# Substitutions in a minibinder against a PadR family regulator

Our target is a PadR family transcriptional regulator from Nocardioides.

Target sequence: TLSRMTGRDVGASRETLLMRGVLDMCVLAILEGEPLHAYGLVQRLQECGFSAVSYGTVYPLVTRLKKQGLVDQTLEESPSGPARNVLQVNRSGRTALRLWSEQWHRTTEITRRALSASQETRGNENHVS

Starting binder: PRSIEEIIALLDKAWWELAELQMELEEQGGNSPELKRRIRETRRLIRRYQRELEREKARQRRQ

Here is the predicted structure of the unmutated complex.
Amino acid sequence: TLSRMTGRDVGASRETLLMRGVLDMCVLAILEGEPLHAYGLVQRLQECGFSAVSYGTVYPLVTRLKKQGLVDQTLEESPSGPARNVLQVNRSGRTALRLWSEQWHRTTEITRRALSASQETRGNENHVS
Amino acid sequence: PRSIEEIIALLDKAWWELAELQMELEEQGGNSPELKRRIRETRRLIRRYQRELEREKARQRRQ
Repeated sequence: TLSRMTGRDVGASRETLLMRGVLDMCVLAILEGEPLHAYGLVQRLQECGFSAVSYGTVYPLVTRLKKQGLVDQTLEESPSGPARNVLQVNRSGRTALRLWSEQWHRTTEITRRALSASQETRGNENHVS
Repeated sequence: PRSIEEIIALLDKAWWELAELQMELEEQGGNSPELKRRIRETRRLIRRYQRELEREKARQRRQ
């Protein structure tokens, strides 16, 4: 709480906040592409650039997605060890993914337009002379 | 000795158990010494399997 007031953490804190805001959407997107064990899901997220994402973050997140009815979990037998849980996006999860992706797209467009307005102001200043 | 695949499966199982215990603790308002103890035990198990996995990976590289 007090650390959030130190100013110098604003940049790192903002990136972390943004990543957490999209993580569940990205999980659904990866699982839609292929069913995975959670251990493999963590590896895939890290490969996408979520380098700070840990097993301790992903397993509870998936548990919540299952409770929300967006992800199914089935037990896959293994010839050489304990059975492993395979995660798969279900129909409700695909619907949520589409909605969340549209919301994300709108957010990025709004942000892009605001940032472009700043650039155009500088360009117009160059033409005034 | 366990294969890398077997160790990863044990880690997966332990991580799921940890996530469920954490959710259960949250639902009880964080006020269960018993759940906190089970969480600590499960974390120790995860660390043990992680060390075992690293040892087995190192052993296979030397072969």

Every structure and binding effect we discuss is inferred by computation, not observed in an experiment.

## Design 1: A9S + Q22N

For binding to the target, A9S + Q22N is predicted to be about neutral relative to the starting binder, our reference. Both sites lie on the binder's first helix. Ser9 rests against the target's Pro82 just as alanine does, and Asn22 gives up only a glancing touch on the target's Pro60. Little changes, and we keep the reference.

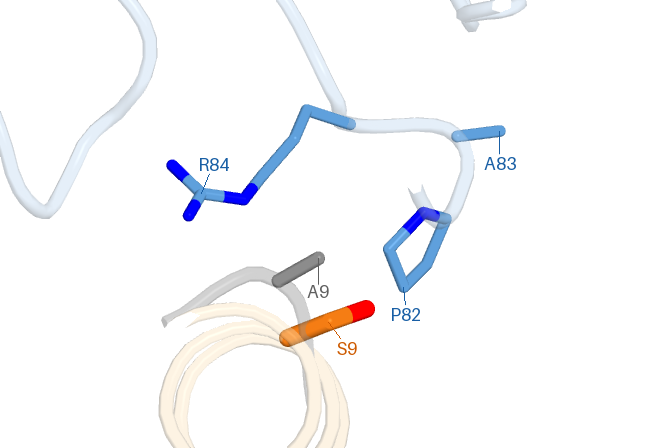
A9S beside the target's Pro82, Ala83 and Arg84, with the old side chain gray, the new one orange and target residues blue. In every panel, a dashed line is a polar contact in that particular model; a bond that most other predictions lack is treated as absent in the text.

## Design 2: E5R + D12E

Following E5R + D12E, this binder is expected to bind the target less tightly. Our Arg5 turns a marginal contact into a hydrogen bond with Ser80 and packing on Gly81 and Pro82, all in a target loop. Our longer Glu12 finds the target's Tyr39 and Arg84, but loses the hydrogen bond and packing that Asp12 has with Tyr59. The new contacts may not make up for that loss.

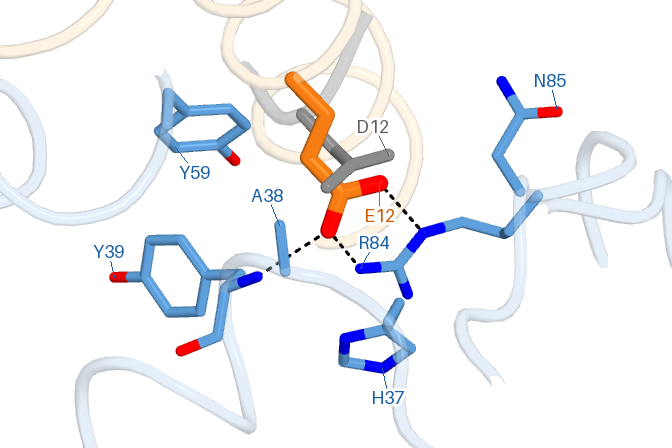
D12E with the target's Tyr39, Tyr59 and Arg84.

## Design 3: D12Y + W15Q

Next to the reference, the D12Y + W15Q variant binds far worse in the model. No reliable bound arrangement emerges, so we can only ask what is removed. Our Asp12 hydrogen-bonds to the target's Tyr59, and our Trp15 lies across its Tyr55, Gly56 and Tyr59. Losing both the carboxylate and the broad ring probably undermines the hold on that target helix.

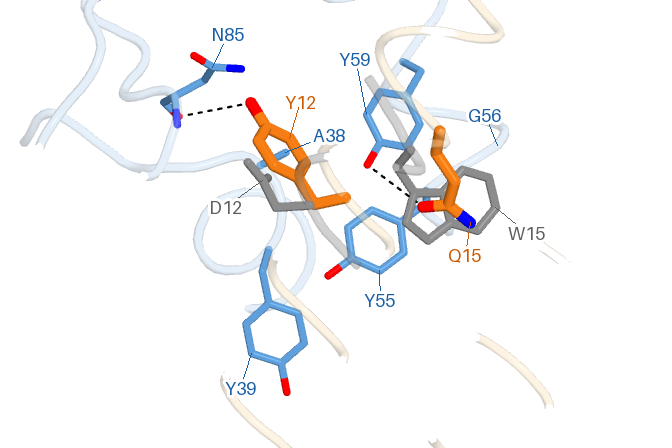
D12Y + W15Q with the target's Tyr55, Gly56 and Tyr59.

## Design 4: D12W + L53F

The D12W + L53F mutant should, by prediction, bind much less avidly than the reference. Again the model cannot place the binder with confidence. Leu53, on our second helix, only brushes the target's Tyr39, so suspicion falls on position 12, where a bulky ring replaces a small hydrogen-bond acceptor. The pair cannot settle that.

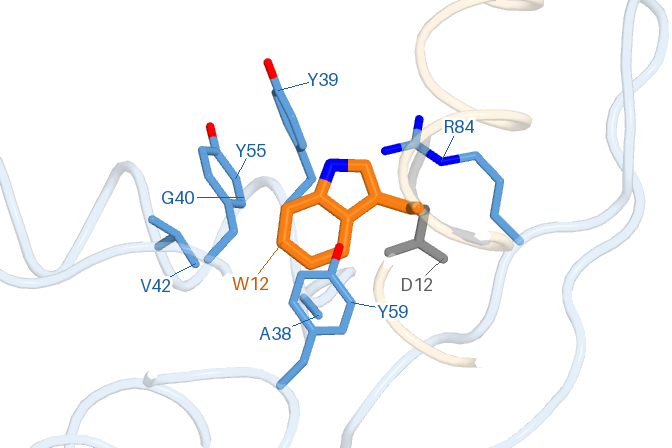
D12W, with the variant laid onto the earlier design's pose, near the target's Tyr39, Tyr59 and Arg84.

## Design 5: W16E + M23N

As a result of W16E + M23N, predicted affinity decreases sharply. Our Trp16 covers the target's Ala38, Tyr59, Val62, Gln73 and Leu87, whereas glutamate only skims Tyr59, Gln73 and Asn85. Our Asn23 also loses methionine's packing on the target's Thr63 and Lys67. Both sites give up contact with nothing gained in return, and a charge beside that largely nonpolar patch may add to the cost.

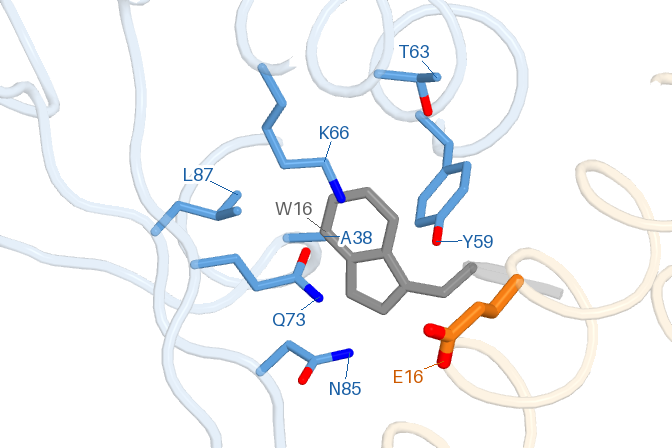
W16E with the target's Ala38, Tyr59, Gln73, Asn85 and Leu87.

## Design 6: Q22I + E27W

For binding, Q22I + E27W is computed to be detrimental. Our Glu27 forms a salt bridge with the target's Lys67, and tryptophan finds no lasting partner in its place. Our Ile22 loses only glutamine's faint contact with the target's Pro60. The missing charge pair is the likelier explanation.

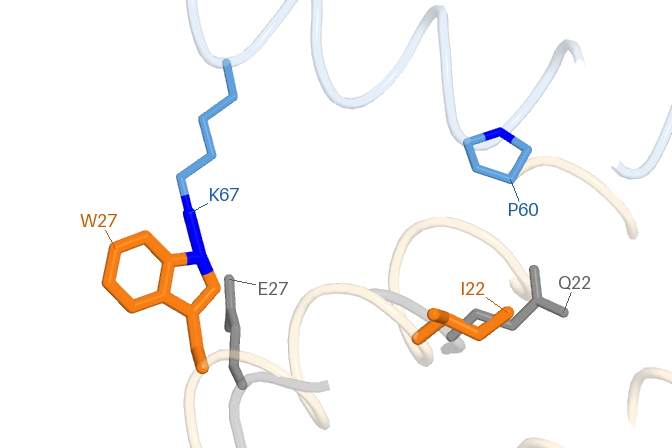
Q22I + E27W with the target's Pro60 and Lys67.

## Design 7: A19Y + Q22V

With A19Y + Q22V, we expect the binder to hold the target less tightly. Our Tyr19 keeps alanine's packing on the target's Tyr59 and Pro60 and extends to Thr63, while our Val22 makes no stable contact. But notice that the salt bridge from our Glu27 to the target's Lys67 disappears. Perhaps the large ring nudges that end of our helix away.

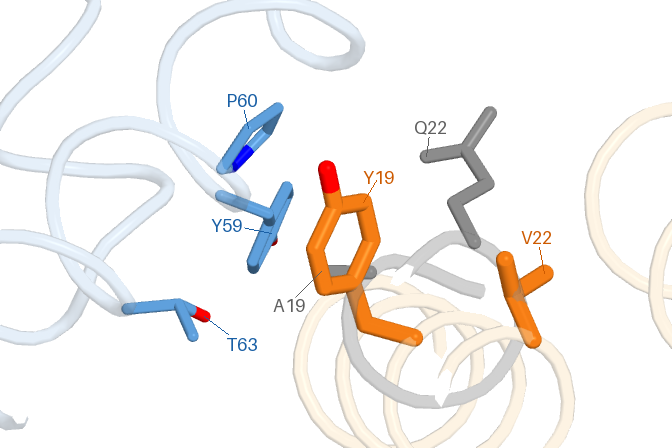
A19Y + Q22V with the target's Tyr59, Pro60 and Thr63.

## Design 8: W15S + W16Q

Compared with the reference, the W15S + W16Q variant is predicted to bind far worse. These neighboring binder tryptophans both touch the target's Tyr59 and cover much of the surface around it. With smaller polar residues at both sites, no dependable complex appears. Lost packing is the probable cause, though we cannot divide the blame.

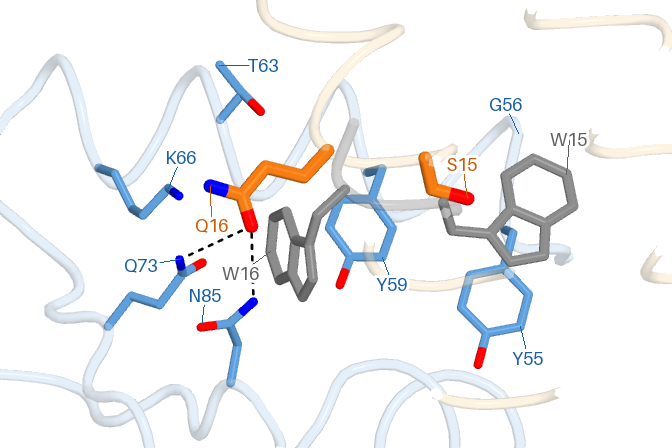
W15S + W16Q with the target's Tyr55, Gly56, Tyr59 and Gln73.

## Design 9: E5R + L11R + D12Q

The E5R + L11R + D12Q mutant should bind less avidly than the reference, according to the model. Our Arg5 hydrogen-bonds to the target's Ser80, and our Arg11 leaves the target's Tyr39 to pack and hydrogen-bond with Tyr55. Our Gln12, however, loses the bond to Tyr59 and only grazes its surroundings. Our Ile8 also slips off the target's Tyr39, and our Trp16 off Ala38, suggesting that the helix sits less snugly.

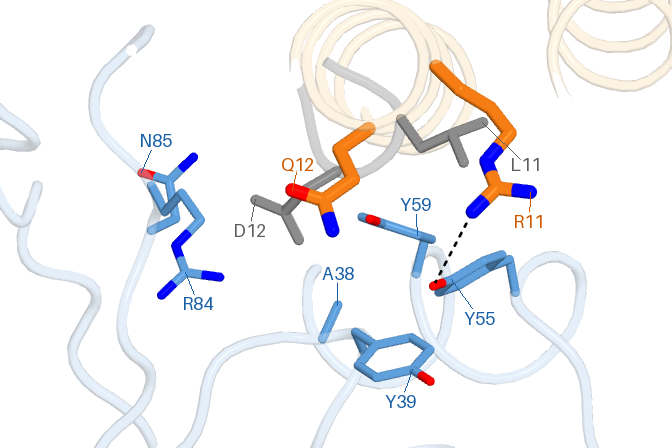
L11R + D12Q with the target's Tyr39, Tyr55 and Tyr59.

## Design 10: I8A + D12P

With I8A + D12P, computed affinity falls steeply. Our Ala8 no longer reaches the target's Tyr39 as isoleucine does, and our Pro12 hardly meets Tyr59. Proline cannot make aspartate's side-chain hydrogen bond, and with no backbone NH it may also distort our helix.

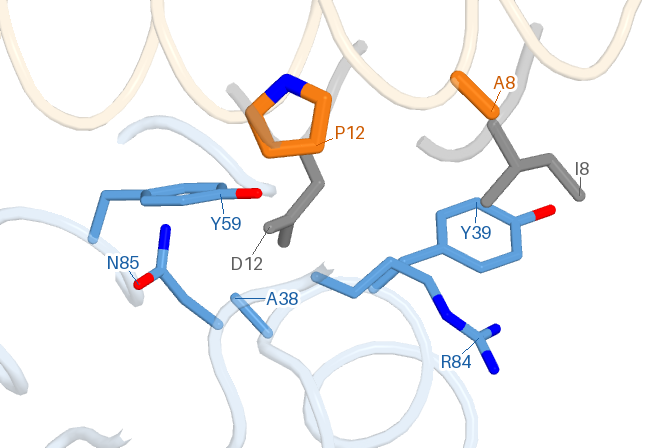
I8A + D12P with the target's Tyr39 and Tyr59.

## Design 11: D12N + M23L + L53F

For binding to the target, D12N + M23L + L53F is predicted to be detrimental. Our Asn12 keeps the hydrogen bond to the target's Tyr59, but loses the packing there and carries no charge. Our Leu23 retains only a trace of methionine's contact, at the target's Thr63, and our Phe53 has no settled partner. Keeping that hydrogen bond is apparently not enough in this combination.

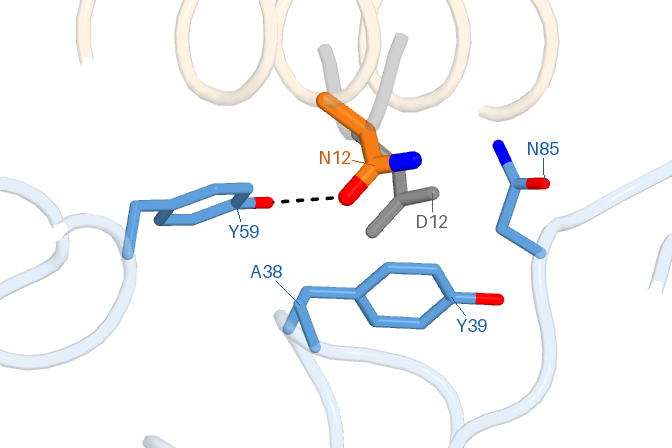
D12N with the target's Ala38, Tyr39 and Tyr59.

## Design 12: E5Q + W15Y

Following E5Q + W15Y, the modelled binder grips less tightly. Our position 5 stays marginal, now brushing the target's Arg84. Our Tyr15 keeps the target's Tyr55 and Tyr59 and adds Tyr39, but loses Gly56. Glycine leaves a flat opening on a helix, which tryptophan's wider ring may cover better, although the lost charge at our position 5 could also matter.

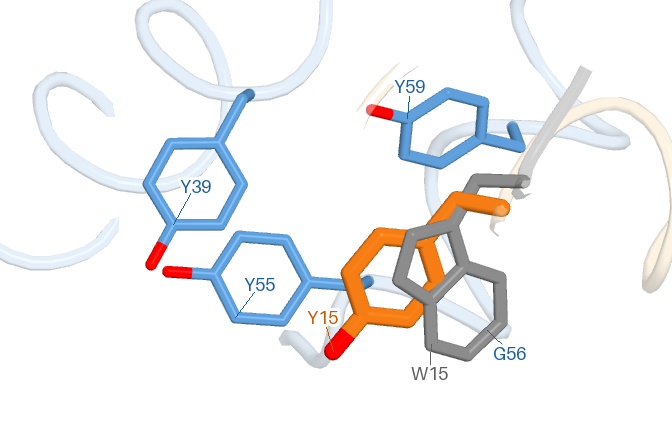
W15Y with the target's Tyr39, Tyr55, Gly56 and Tyr59.

## Design 13: D12E + Q22N

Next to the reference, the D12E + Q22N variant is computed to bind worse. Our Glu12 hydrogen-bonds to the target's His37 and Tyr39 backbone, packs against both residues, and forms a salt bridge with Arg84. Yet it again abandons Tyr59, and our Trp16 loses the target's Gln73. Since Q22N is tolerated in design 1, the evidence points toward D12E: the charge is the same, but the reach seems too long.

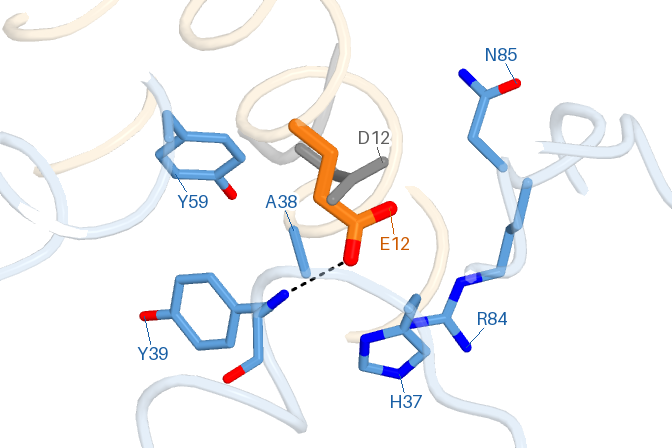
D12E with the target's His37, Tyr39, Tyr59 and Arg84.

## Design 14: A9M + E20D + M23S

The A9M + E20D + M23S mutant should bind more avidly than the reference, the model says. Where our Ala9 touches only the target's Pro82, the long, flexible methionine also packs against His37 and Arg84. Our Asp12 gains a hydrogen bond to the target's Tyr39 backbone. Our position 20 has no consistent contact before or after, and our Ser23 trades methionine's packing for a slight touch on the target's Lys67. Met9 is a plausible source of the gain, but it is not isolated. We carry all three substitutions forward as the new reference.

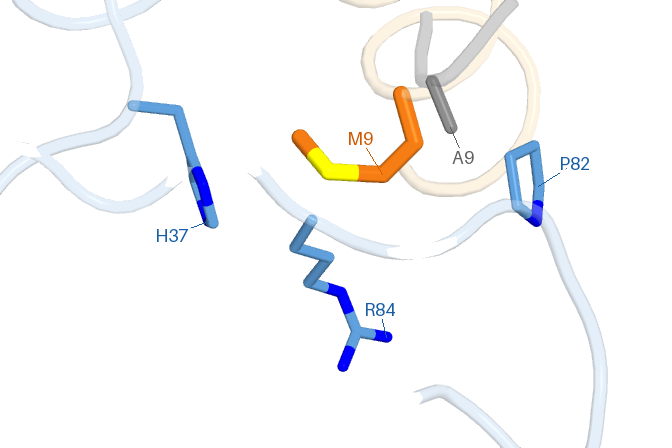
A9M with the target's His37, Pro82 and Arg84.

## Design 15: I8S + D12K

As a result of I8S + D12K, predicted affinity drops a long way, and no trustworthy pose remains. In the reference, our Ile8 leans on the target's Tyr39, while our Asp12 hydrogen-bonds to Tyr59 and the backbone of Ala38 and Tyr39. Serine offers little nonpolar surface. Lysine cannot accept those bonds, and its positive charge may be repelled by the target's nearby Arg84.

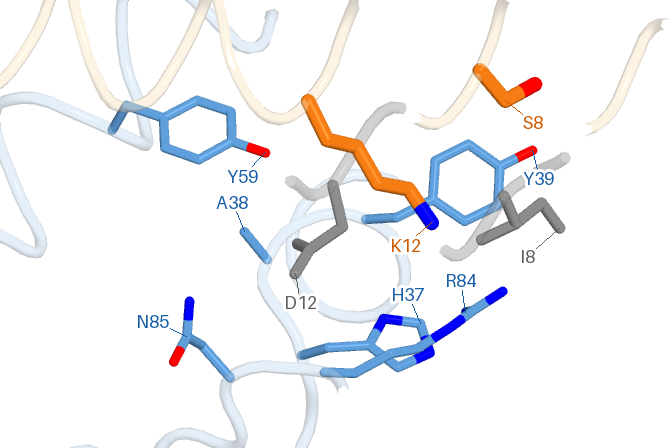
I8S + D12K with the target's Ala38, Tyr39, Tyr59 and Arg84.

## Design 16: E6D + S23D

For binding, E6D + S23D is predicted to be beneficial. Our Asp6 settles against the target's Pro82, where glutamate has no persistent contact. Our Asp23 converts serine's slight touch on the target's Lys67 into a salt bridge, a natural match of charges. Either could contribute, and we take both into the new reference.

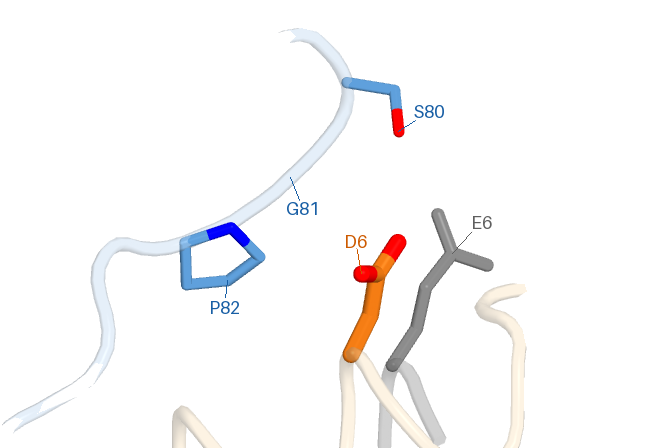
E6D beside the target's Ser80, Gly81 and Pro82.

## Design 17: D12E + L53Y

After D12E + L53Y, this binder is expected to bind far less tightly. Our Glu12 exchanges aspartate's whole network with the target's Ala38, Tyr39 and Tyr59 for a salt bridge to Arg84. Our Glu5, which pairs with that arginine in the current reference, loses it. Our Asp6 also leaves the target's Pro82, our Met9 leaves His37, and our Tyr53 makes no steady contact. The longer acid may be competing for the arginine and unsettling this end of the helix.

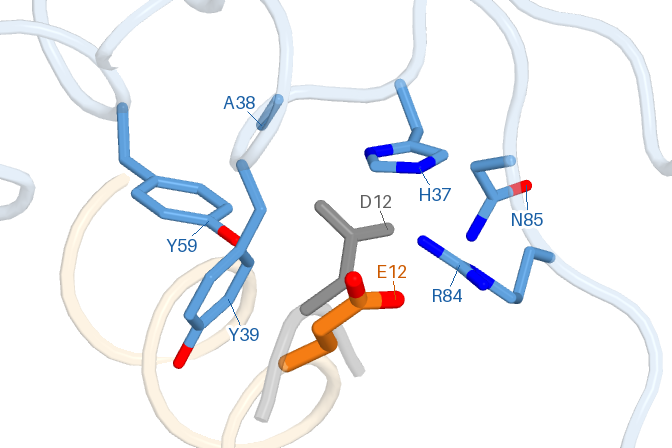
D12E with the target's Ala38, Tyr39, Tyr59 and Arg84.

## Design 18: E5Q + D6E

Beside the reference, the E5Q + D6E variant binds worse in the prediction. Our uncharged Gln5 loses the salt bridge to the target's Arg84, and going back to Glu6 gives up the packing on Pro82. Hydrogen bonds also vanish from our Asp12 to the target's Ala38 backbone and from our Gln50 to its Tyr39. Together, the original acids appear to help seat the binder.

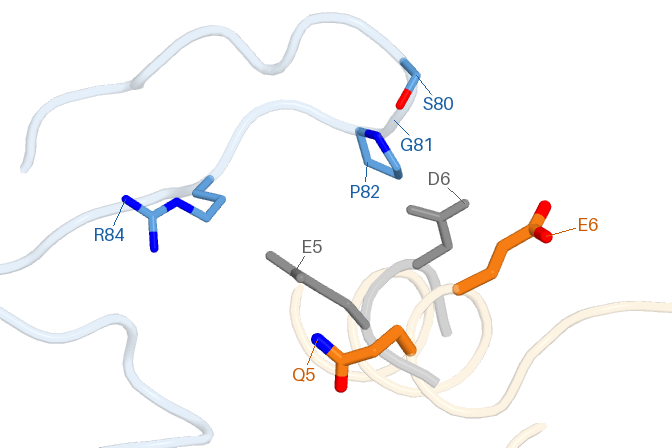
E5Q + D6E with the target's Pro82 and Arg84.

## Design 19: K13N + W16T

The K13N + W16T mutant is predicted to bind more avidly than the reference. Our Lys13 has no regular partner, but asparagine hydrogen-bonds to the target's Asn85 and Ala83 backbone. Our Thr16 surrenders tryptophan's broad packing and keeps only the target's Tyr59, and our Gln50 loses its bond to Tyr39. Meanwhile, our Asp20 gains a hydrogen bond to the target's Thr63 and a salt bridge to Lys66, and our Asp23 packs on Thr63.

A smaller residue at 16 may let the helix settle closer. Still, glutamate and glutamine there belong to far poorer designs, so the benefit may depend on threonine's compact shape, on Asn13, or on the earlier changes. Both substitutions are carried forward.

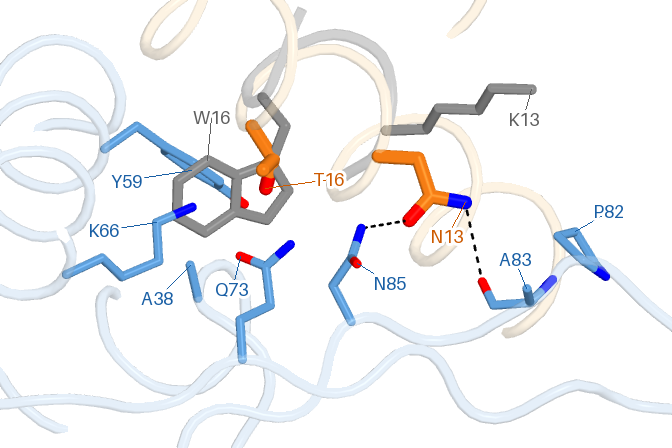
K13N + W16T with the target's Tyr59, Gln73, Ala83 and Asn85.

## The resulting binder

Design 19 is our best overall. It differs from the start by E6D + A9M + K13N + W16T + E20D + M23D, and is predicted to bind far better, with a confidently modelled interface.

Final binder: PRSIEDIIMLLDNAWTELADLQDELEEQGGNSPELKRRIRETRRLIRRYQRELEREKARQRRQ

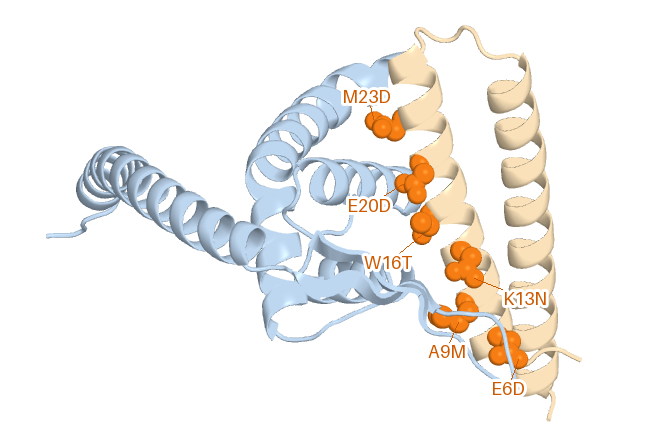
The whole final complex, with the target pale blue, the binder pale orange and side chains that differ from the start as orange spheres.

## What this target wants

The predictions favor an interface carried by the binder's first helix and centered on Asp12, whose short carboxylate meets the target's Tyr59 and the backbone of Ala38 and Tyr39. Every design replacing it fares worse, though always with other substitutions alongside. Around it, they favor nonpolar binder residues: Ile8 and Leu11 on the target's Tyr39, Trp15 across Tyr55, Gly56 and Tyr59, and a small Ala19 against Tyr59 and Pro60.

Toward the start of the helix, the favored binder has Glu5 paired with the target's Arg84, and Asp6, Met9 and Leu10 gathered around Pro82, with the methionine extending to His37 and Arg84. Its Asn13 bonds to the target's Ala83 and Asn85, accompanied by a compact Thr16. Farther along, the predictions favor acids: binder Asp20 for the target's Thr63 and Lys66, and binder Asp23 and Glu27 for Lys67.

They argue against lengthening, enlarging or neutralizing our Asp12, shrinking our Ile8 or Trp15, putting bulk at our position 19, or removing the acids that meet the target's Arg84 and Lys67. And they favor added contacts that leave the network around the target's Tyr39 and Tyr59 intact.